# Side-chain replacements in a minibinder against a DUF3247 protein

The target is a DUF3247 domain-containing protein from Rhodanobacteraceae.

Target sequence: MGQFAERVYTDPAMIQRLEDLIEQLPTGGHVVLQLADGTCCEGVVCESPSVQVFRDPQENEGINGVLRLERPDEPAWTRYVWLGDIQSVEQLDSITGSEA

Starting minibinder sequence: SLDRMRELASPIMMFFQLQGGEGEYISEEELEEIAQFLVNQERISEAEAQSPAFRQQLKDFVDRVLQRAPASLSGEERLRAIRRIMKEILAQ

Predicted starting complex, target first:
Amino acid sequence: MGQFAERVYTDPAMIQRLEDLIEQLPTGGHVVLQLADGTCCEGVVCESPSVQVFRDPQENEGINGVLRLERPDEPAWTRYVWLGDIQSVEQLDSITGSEA
Amino acid sequence: SLDRMRELASPIMMFFQLQGGEGEYISEEELEEIAQFLVNQERISEAEAQSPAFRQQLKDFVDRVLQRAPASLSGEERLRAIRRIMKEILAQ
Repeated sequence: MGQFAERVYTDPAMIQRLEDLIEQLPTGGHVVLQLADGTCCEGVVCESPSVQVFRDPQENEGINGVLRLERPDEPAWTRYVWLGDIQSVEQLDSITGSEA
Repeated sequence: SLDRMRELASPIMMFFQLQGGEGEYISEEELEEIAQFLVNQERISEAEAQSPAFRQQLKDFVDRVLQRAPASLSGEERLRAIRRIMKEILAQ
């Protein structure tokens, strides 16, 4: 059952942040991610992620999640991103959210 | 040397969690899959992925890890062993 992650989160505020990110990552959504290492990544969400329990390198249990991206134009391309490594999400196919 | 494998340990571990680390050695198909995974994670170039020297280095490293992981383990227990063994090999 348990999966391994480099970082896990137990603080409720951080877990809420992961859940807030998930709301911006619907299945089929076209997104640009700003990542913790300062880079960005563009892709289509294969399946909306969920939070799960992982173990870090010190065997501490905590919460994280894995996002899978694909690109319709590049069939062999897929990328996995830890939710905890995402700084922000830009949703490209639904830009009017702030005007609702 | 193991320096390149140290740099790639994290995405290699991620690959094992996503695809499973079964068996005592990596097949040619799995080796290709790991190399392509590392390209897609933007951790190696396509040229490095096709380099015979890199492919042999990757195969040697992964085979060392899988051979030390007890074949009788599966699931989380095997992944935990794989992670521990990777750390032990890379600490040398």

Every structure and outcome described here is a computed prediction, and none rests on a binding measurement.

## R80I+R83L

In the starting binder, Arg80 and Arg83 of helix 5 both rest against target Phe4 and form salt bridges with target Glu59. Arg83 also hydrogen-bonds to the backbone of target Asp56.

Replacing both is predicted to be severely damaging, and the starting design remains the current lead. No reliable binding arrangement emerges. Any relief of repulsion between binder Arg80 and nearby target Arg55 is probably outweighed by the loss of polar contacts.

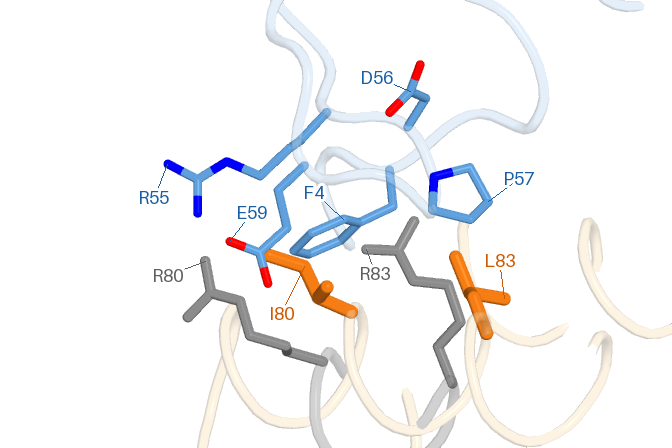
R80I+R83L near target Phe4, Arg55, Asp56 and Glu59, with old side chains in gray, new ones in orange and target residues in blue. Throughout, dashed lines are the polar contacts of just the one model drawn; the description keeps to bonds found in a majority of the models.

## Q17V+N40L

Binder Gln17, in helix 1, hydrogen-bonds to the target backbone at Phe4. Binder Asn40, in helix 2, does the same at target Ala76 and Thr78.

This design scores far below the current lead and cannot be placed on the target with confidence. Valine and leucine side chains cannot form hydrogen bonds, a likely cause, although the two effects cannot be separated.

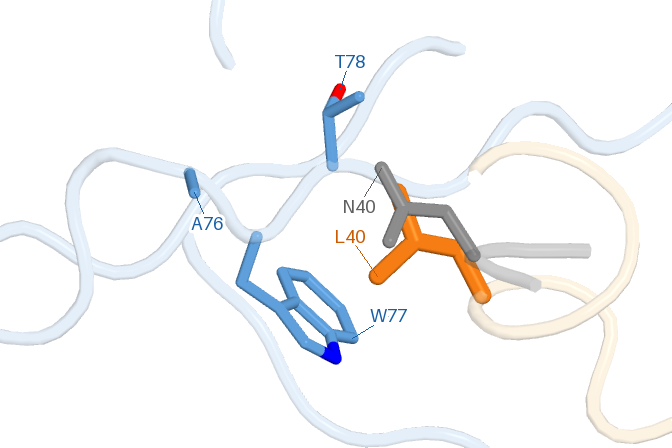
N40L beside target Ala76, Trp77 and Thr78.

## P11D+L18V

Both replacements fall in binder helix 1, where Pro11 makes no consistent target contact and Leu18 lies against target Tyr80.

Predicted binding is improved, and this design becomes the current lead. Val18 still meets target Tyr80 and Asp11 gains no steady partner, while binder Asn40 loses its hydrogen bond to target Ala76. The contacts do not explain the gain, but removing a proline may make the helix more regular.

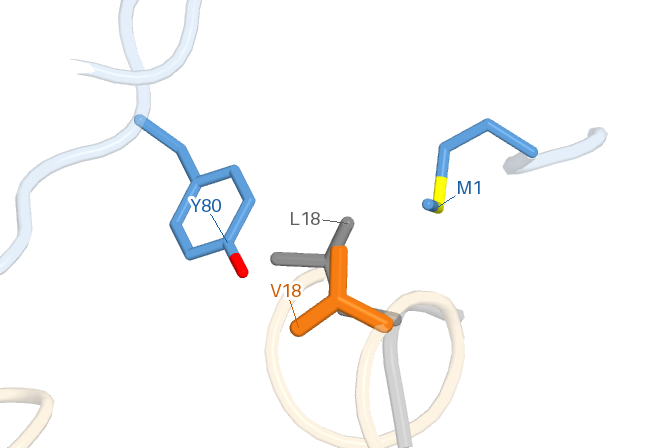
L18V with target Met1 and Tyr80.

## S10P+E76Q

Ser10, in binder helix 1, touches target Glu6. Glu76, in binder helix 5, contacts target Gln3 and forms a salt bridge with target Arg55.

The pair is predicted to be advantageous and is carried forward. Pro10 keeps the contact with target Glu6, whereas Gln76 has no steady partner, so the salt bridge appears dispensable. Proline may favor a useful local backbone shape, but neither replacement can be credited alone.

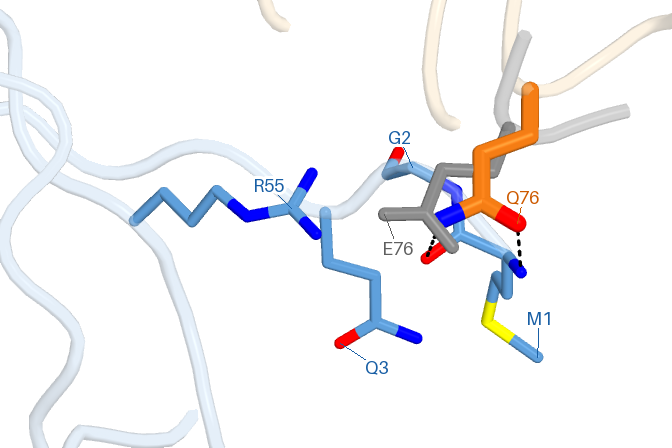
E76Q near target Gln3 and Arg55.

## Q17F+R83L

Binder Gln17 and Arg83 both lean on target Phe4, and they hydrogen-bond to the target backbone at Phe4 and Asp56, respectively.

By the model, the new design is much less likely to bind than the current lead. Its position on the target is uncertain. Hydrophobic groups could suit an aromatic neighbor, but apparently do not compensate for the side-chain hydrogen bonds.

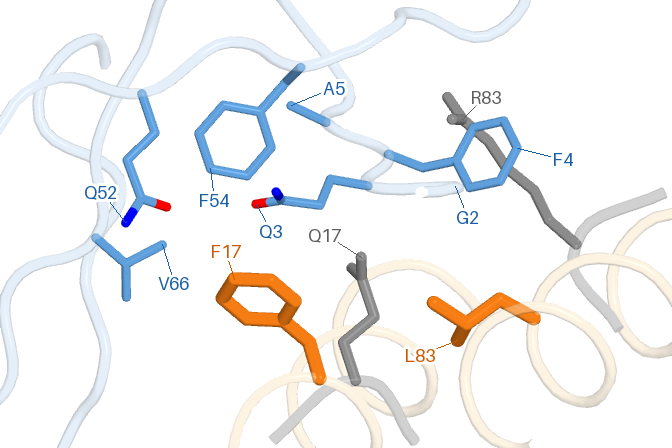
Q17F+R83L with target residues including Gln3, Phe4 and Phe54.

## F37N+R80K

Phe37, in binder helix 2, packs against target Tyr80. Binder Arg80 touches target Phe4 and pairs with target Glu59.

Predicted binding is sharply reduced, and no dependable complex forms. Asparagine offers little of the nonpolar surface of a phenyl ring, while lysine keeps the charge of arginine without its flat guanidinium group. Either difference could contribute.

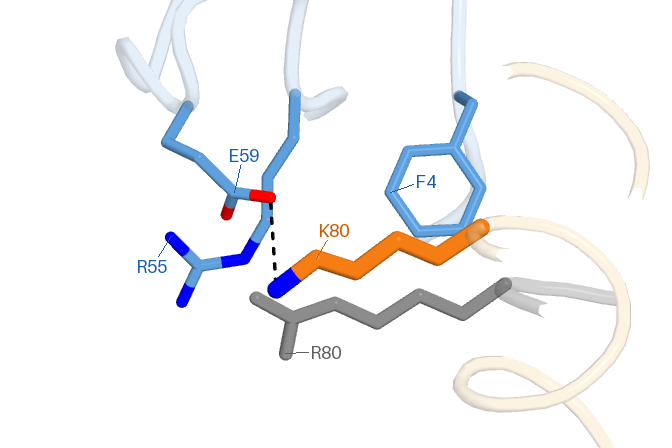
R80K beside target Phe4, Arg55 and Glu59.

## A69V+Q76K

Neither binder Ala69, in a loop, nor Gln76, in helix 5, contacts the target consistently in the current lead.

These replacements are predicted to be tolerated, with binding essentially unchanged, and are not carried forward. Val69 makes no steady contact, while Lys76 touches target Gln3 and forms a backbone hydrogen bond with it. An added contact need not bring a net benefit.

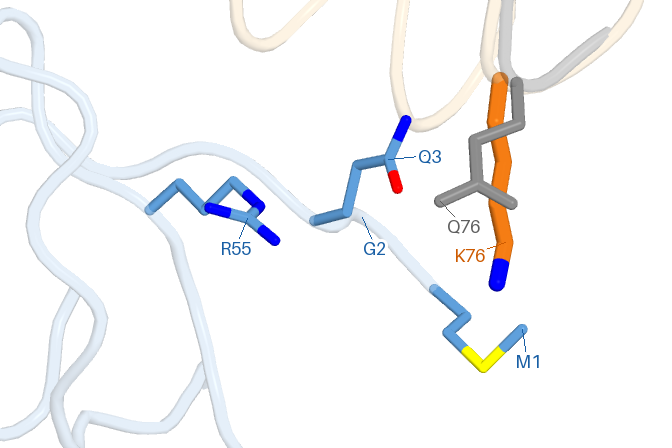
Q76K near target Gln3 and Arg55.

## Q41K+R83E

Gln41, in binder helix 2, hydrogen-bonds to the backbone of target Tyr80. Binder Arg83 contacts target Phe4 and the backbone of target Asp56.

The combination is predicted to diminish binding greatly and leaves the binder without a well-defined placement. Glutamate cannot donate hydrogen bonds as arginine does and may be repelled by target Glu59. Lysine may likewise be a poor substitute for the neutral amide of glutamine.

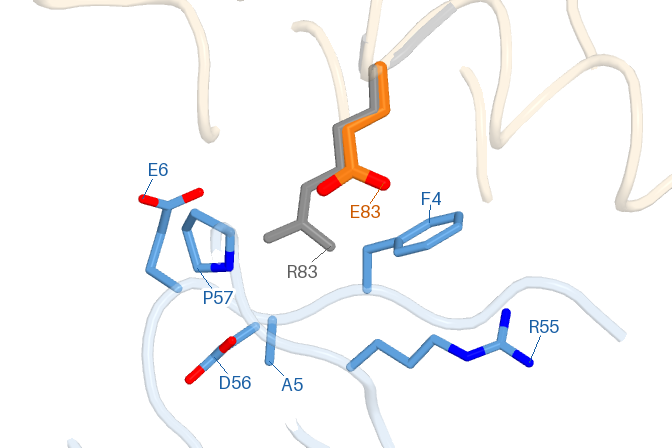
R83E, laid onto the earlier design's pose, near target Phe4, Arg55 and Asp56.

## Q17N+L79R

Binder Gln17 hydrogen-bonds to the backbone of target Phe4, a residue that Leu79, in binder helix 5, only grazes.

This design falls far below the current lead, with no trustworthy binding geometry. Asparagine retains the amide but may be too short to reach its partner, and arginine brings charge to a largely nonpolar spot. Either could be responsible.

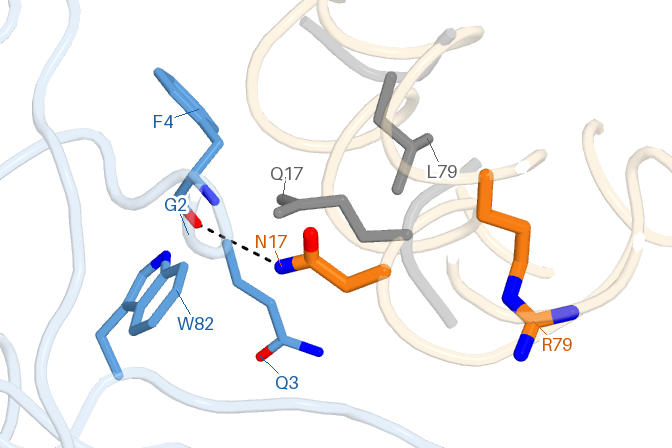
Q17N+L79R with target Gly2, Gln3, Phe4 and Trp82.

## E32D+I34M

Glu32 and Ile34 lie in binder helix 2, and neither has a steady target contact.

The pair is predicted to boost binding, making this design the current lead. The new residues also lack steady target contacts, but binder Met13 now meets target Phe4, and binder Asn40 gains a hydrogen bond to the backbone of target Thr78. The effect is presumably indirect, perhaps an adjustment in how the helices pack together.

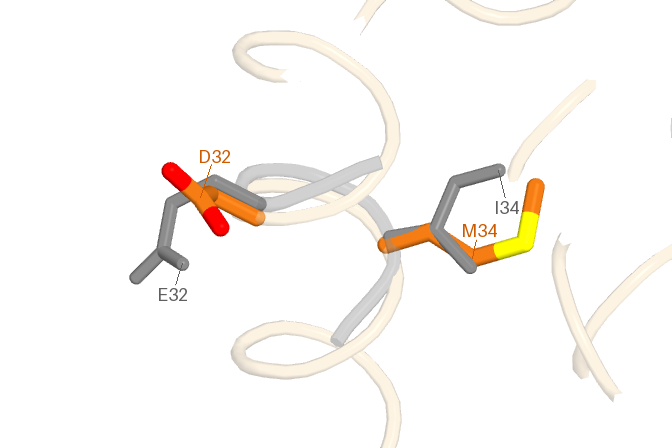
E32D+I34M, with no target residue close enough to be drawn.

## E42W+Q76H

Glu42, in a binder loop, lies against target Arg79 and forms a salt bridge with it. Binder Gln76 touches target Gln3 in the current lead.

Predicted binding is greatly reduced. Trp42 still contacts target Arg79 but cannot pair with its charge, and His76 meets target Met1. The missing salt bridge is a plausible cause, though histidine may contribute.

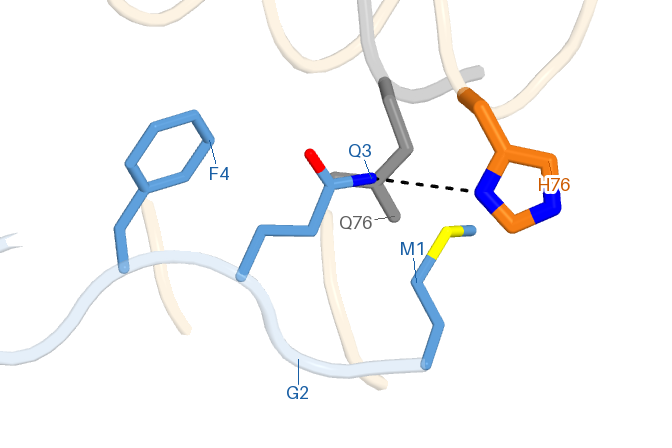
Q76H beside target Met1, Gly2, Gln3 and Phe4.

## F37N+L79I

Binder Phe37 sits against target Tyr80, and binder Leu79 against target Phe4.

The design scores below the current lead. Ile79 preserves the contact with target Phe4, but Asn37 hardly reaches target Tyr80. Among other changes, binder Met13 leaves target Phe4 and binder Arg83 loses a hydrogen bond to the backbone of target Arg55. Both designs containing F37N fare worse, suggesting that the ring matters, although neither isolates it.

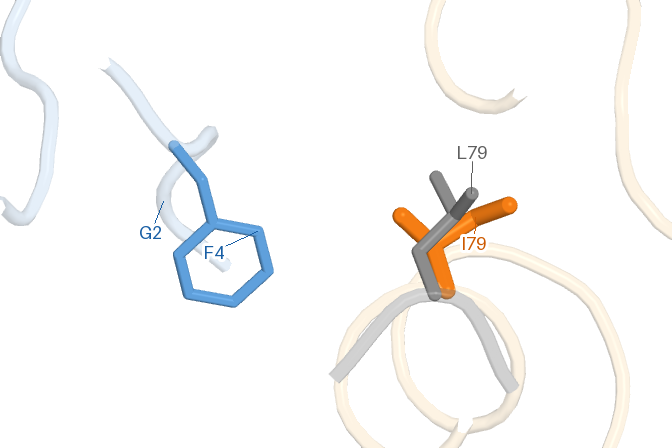
L79I near target Gly2 and Phe4.

## V18F+R83L

Binder Val18 touches target Met1 and Tyr80. Binder Arg83 rests on target Phe4, hydrogen-bonds to the target backbone at Arg55 and Asp56, and pairs with target Glu59.

These replacements are predicted to be damaging. Phe18 contacts target Val66 and Tyr80, while Leu83 keeps only the contact with target Phe4. The binder shifts, and its Leu79 and Arg80 lose touch with that ring. Extra bulk at position 18, lost polar anchoring at 83, or both may drive the movement.

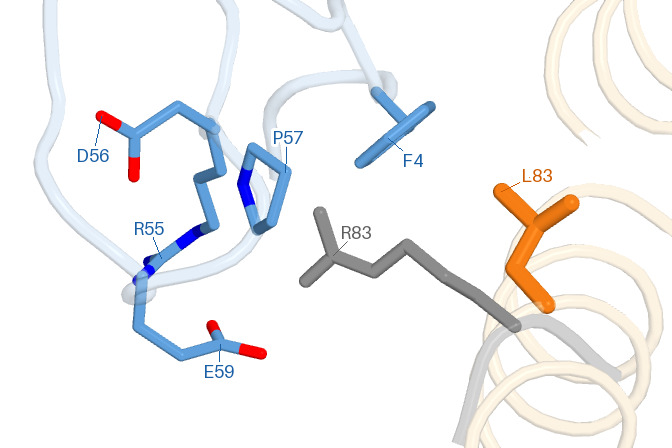
R83L with target Phe4, Arg55, Asp56 and Glu59.

## V18W+R80V

Binder Val18 contacts target Met1 and Tyr80, while binder Arg80 lies on target Phe4, close to the like charge of target Arg55.

The model makes this design less likely to bind than the current lead. Trp18 reaches target Val66, Tyr80 and Trp82, and Val80 still touches target Phe4, but binder Arg83 loses its hydrogen bond to the backbone of target Arg55. As with phenylalanine, a large ring at position 18 may gain local packing at the expense of the overall fit, though R80V could also be responsible.

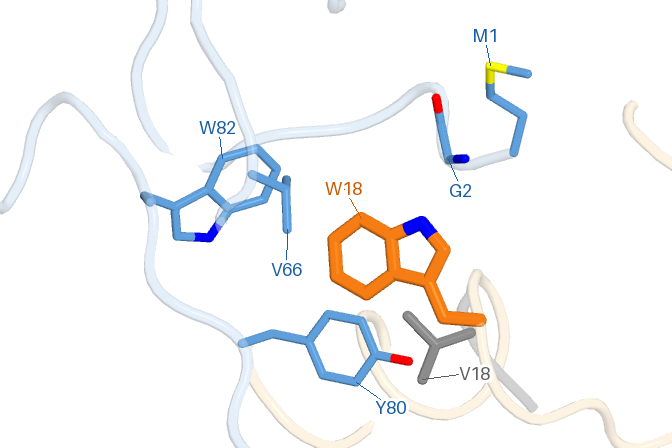
V18W among target Met1, Val66, Tyr80 and Trp82.

## E42I+Q76K

Binder Glu42 supplies the salt bridge to target Arg79, and binder Gln76 rests against target Gln3.

The pair is predicted to diminish binding severely. Ile42 keeps a nonpolar contact with target Arg79, which now has the positive charge of binder Arg43 nearby, and Lys76 only brushes target Gln3. Binder Leu79 and Arg83 also lose contacts. Since Q76K is tolerated in an earlier design, removal of the acid at position 42 is the likelier cause.

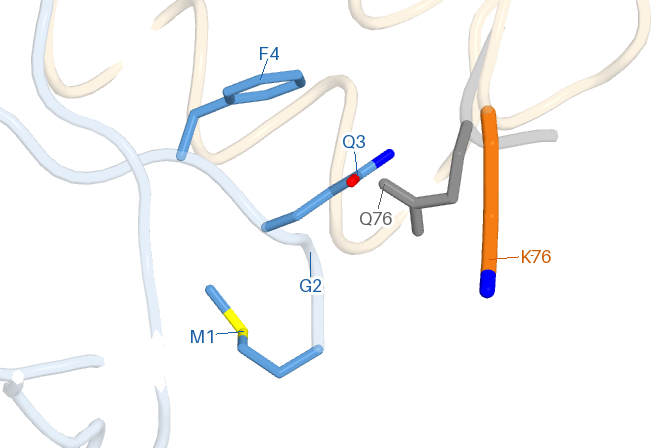
Q76K beside target Met1, Gly2, Gln3 and Phe4.

## Q17M+Q41E

Binder Gln17 hydrogen-bonds to the target backbone at Gln3 and Phe4, and binder Gln41 does so at target Tyr80.

Predicted binding is much reduced, and the model settles on no convincing complex. Methionine and glutamate roughly match glutamine in size, but neither side chain normally donates a hydrogen bond. Size alone therefore seems insufficient at one or both positions.

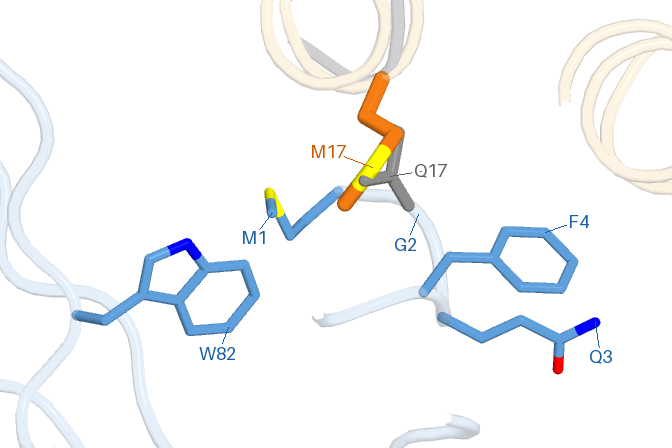
Q17M, laid onto the earlier design's pose, near target Gly2, Gln3 and Phe4.

## M14I+L79F

Met14, in binder helix 1, nestles among target Met1, Val66, Tyr80 and Trp82. Binder Leu79 contacts target Phe4.

This design scores far below the current lead and has no reliable docking position. Both sites stay hydrophobic, which points to shape: branched isoleucine may not fit where flexible methionine does, and phenylalanine may crowd target Phe4.

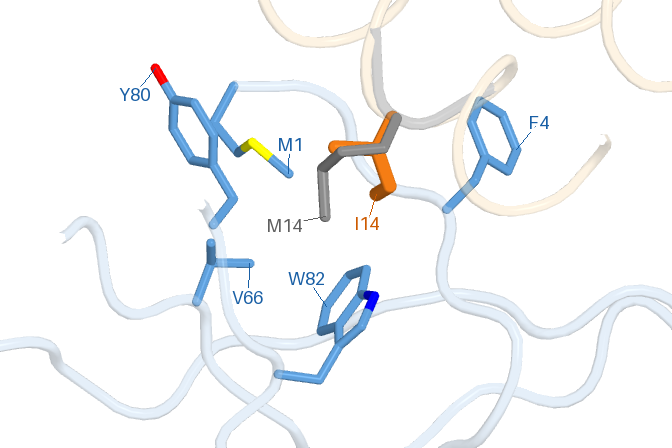
M14I, laid onto the earlier design's pose, among target Met1, Val66, Tyr80 and Trp82.

## S10P+P11D+L18V+E32D+I34M+E76Q

The best design overall combines P11D+L18V, S10P+E76Q and E32D+I34M. It scores far above the starting design, and its interface is predicted with confidence.

Final sequence: SLDRMRELAPDIMMFFQVQGGEGEYISEEELDEMAQFLVNQERISEAEAQSPAFRQQLKDFVDRVLQRAPASLSGQERLRAIRRIMKEILAQ

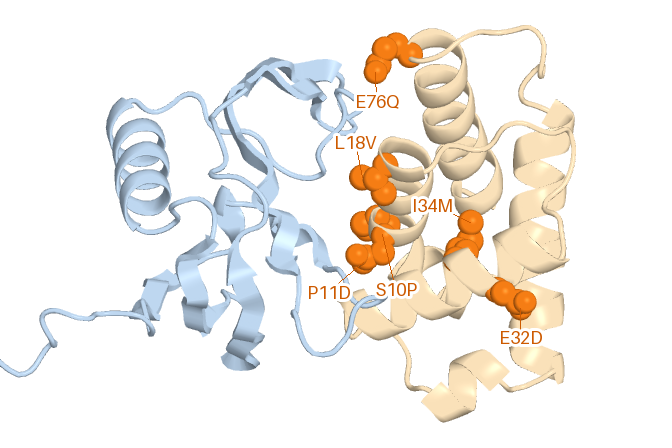
The whole final complex, with the target in pale blue, the binder in pale orange and side chains that differ from the start as orange spheres.

## What the predictions favor against this target

The predictions favor close nonpolar packing around two aromatic target residues. Target Tyr80 is met by a flexible Met14, a compact Val18 and an aromatic Phe37 from the binder. Target Phe4 is surrounded by binder Met13, Gln17, Leu79, Arg80 and Arg83.

They also favor side chains that hydrogen-bond to the target backbone: the amides of binder Gln17, Asn40 and Gln41, and the guanidinium of Arg83. Complementary charges complete the interface, with binder Glu42 facing target Arg79 and binder Arg83 facing target Glu59. Binder position 76 appears more permissive, and changes away from the contact surface can accompany predicted gains.

Because the replacements come in pairs, preferences at single positions remain inferences. With that limit, the predictions argue against altering the backbone-binding amides, removing the acid at 42 or the ring at 37, and replacing the arginines at 80 and 83. They also disfavor large rings at 18 and changes of shape or charge at 14 and 79.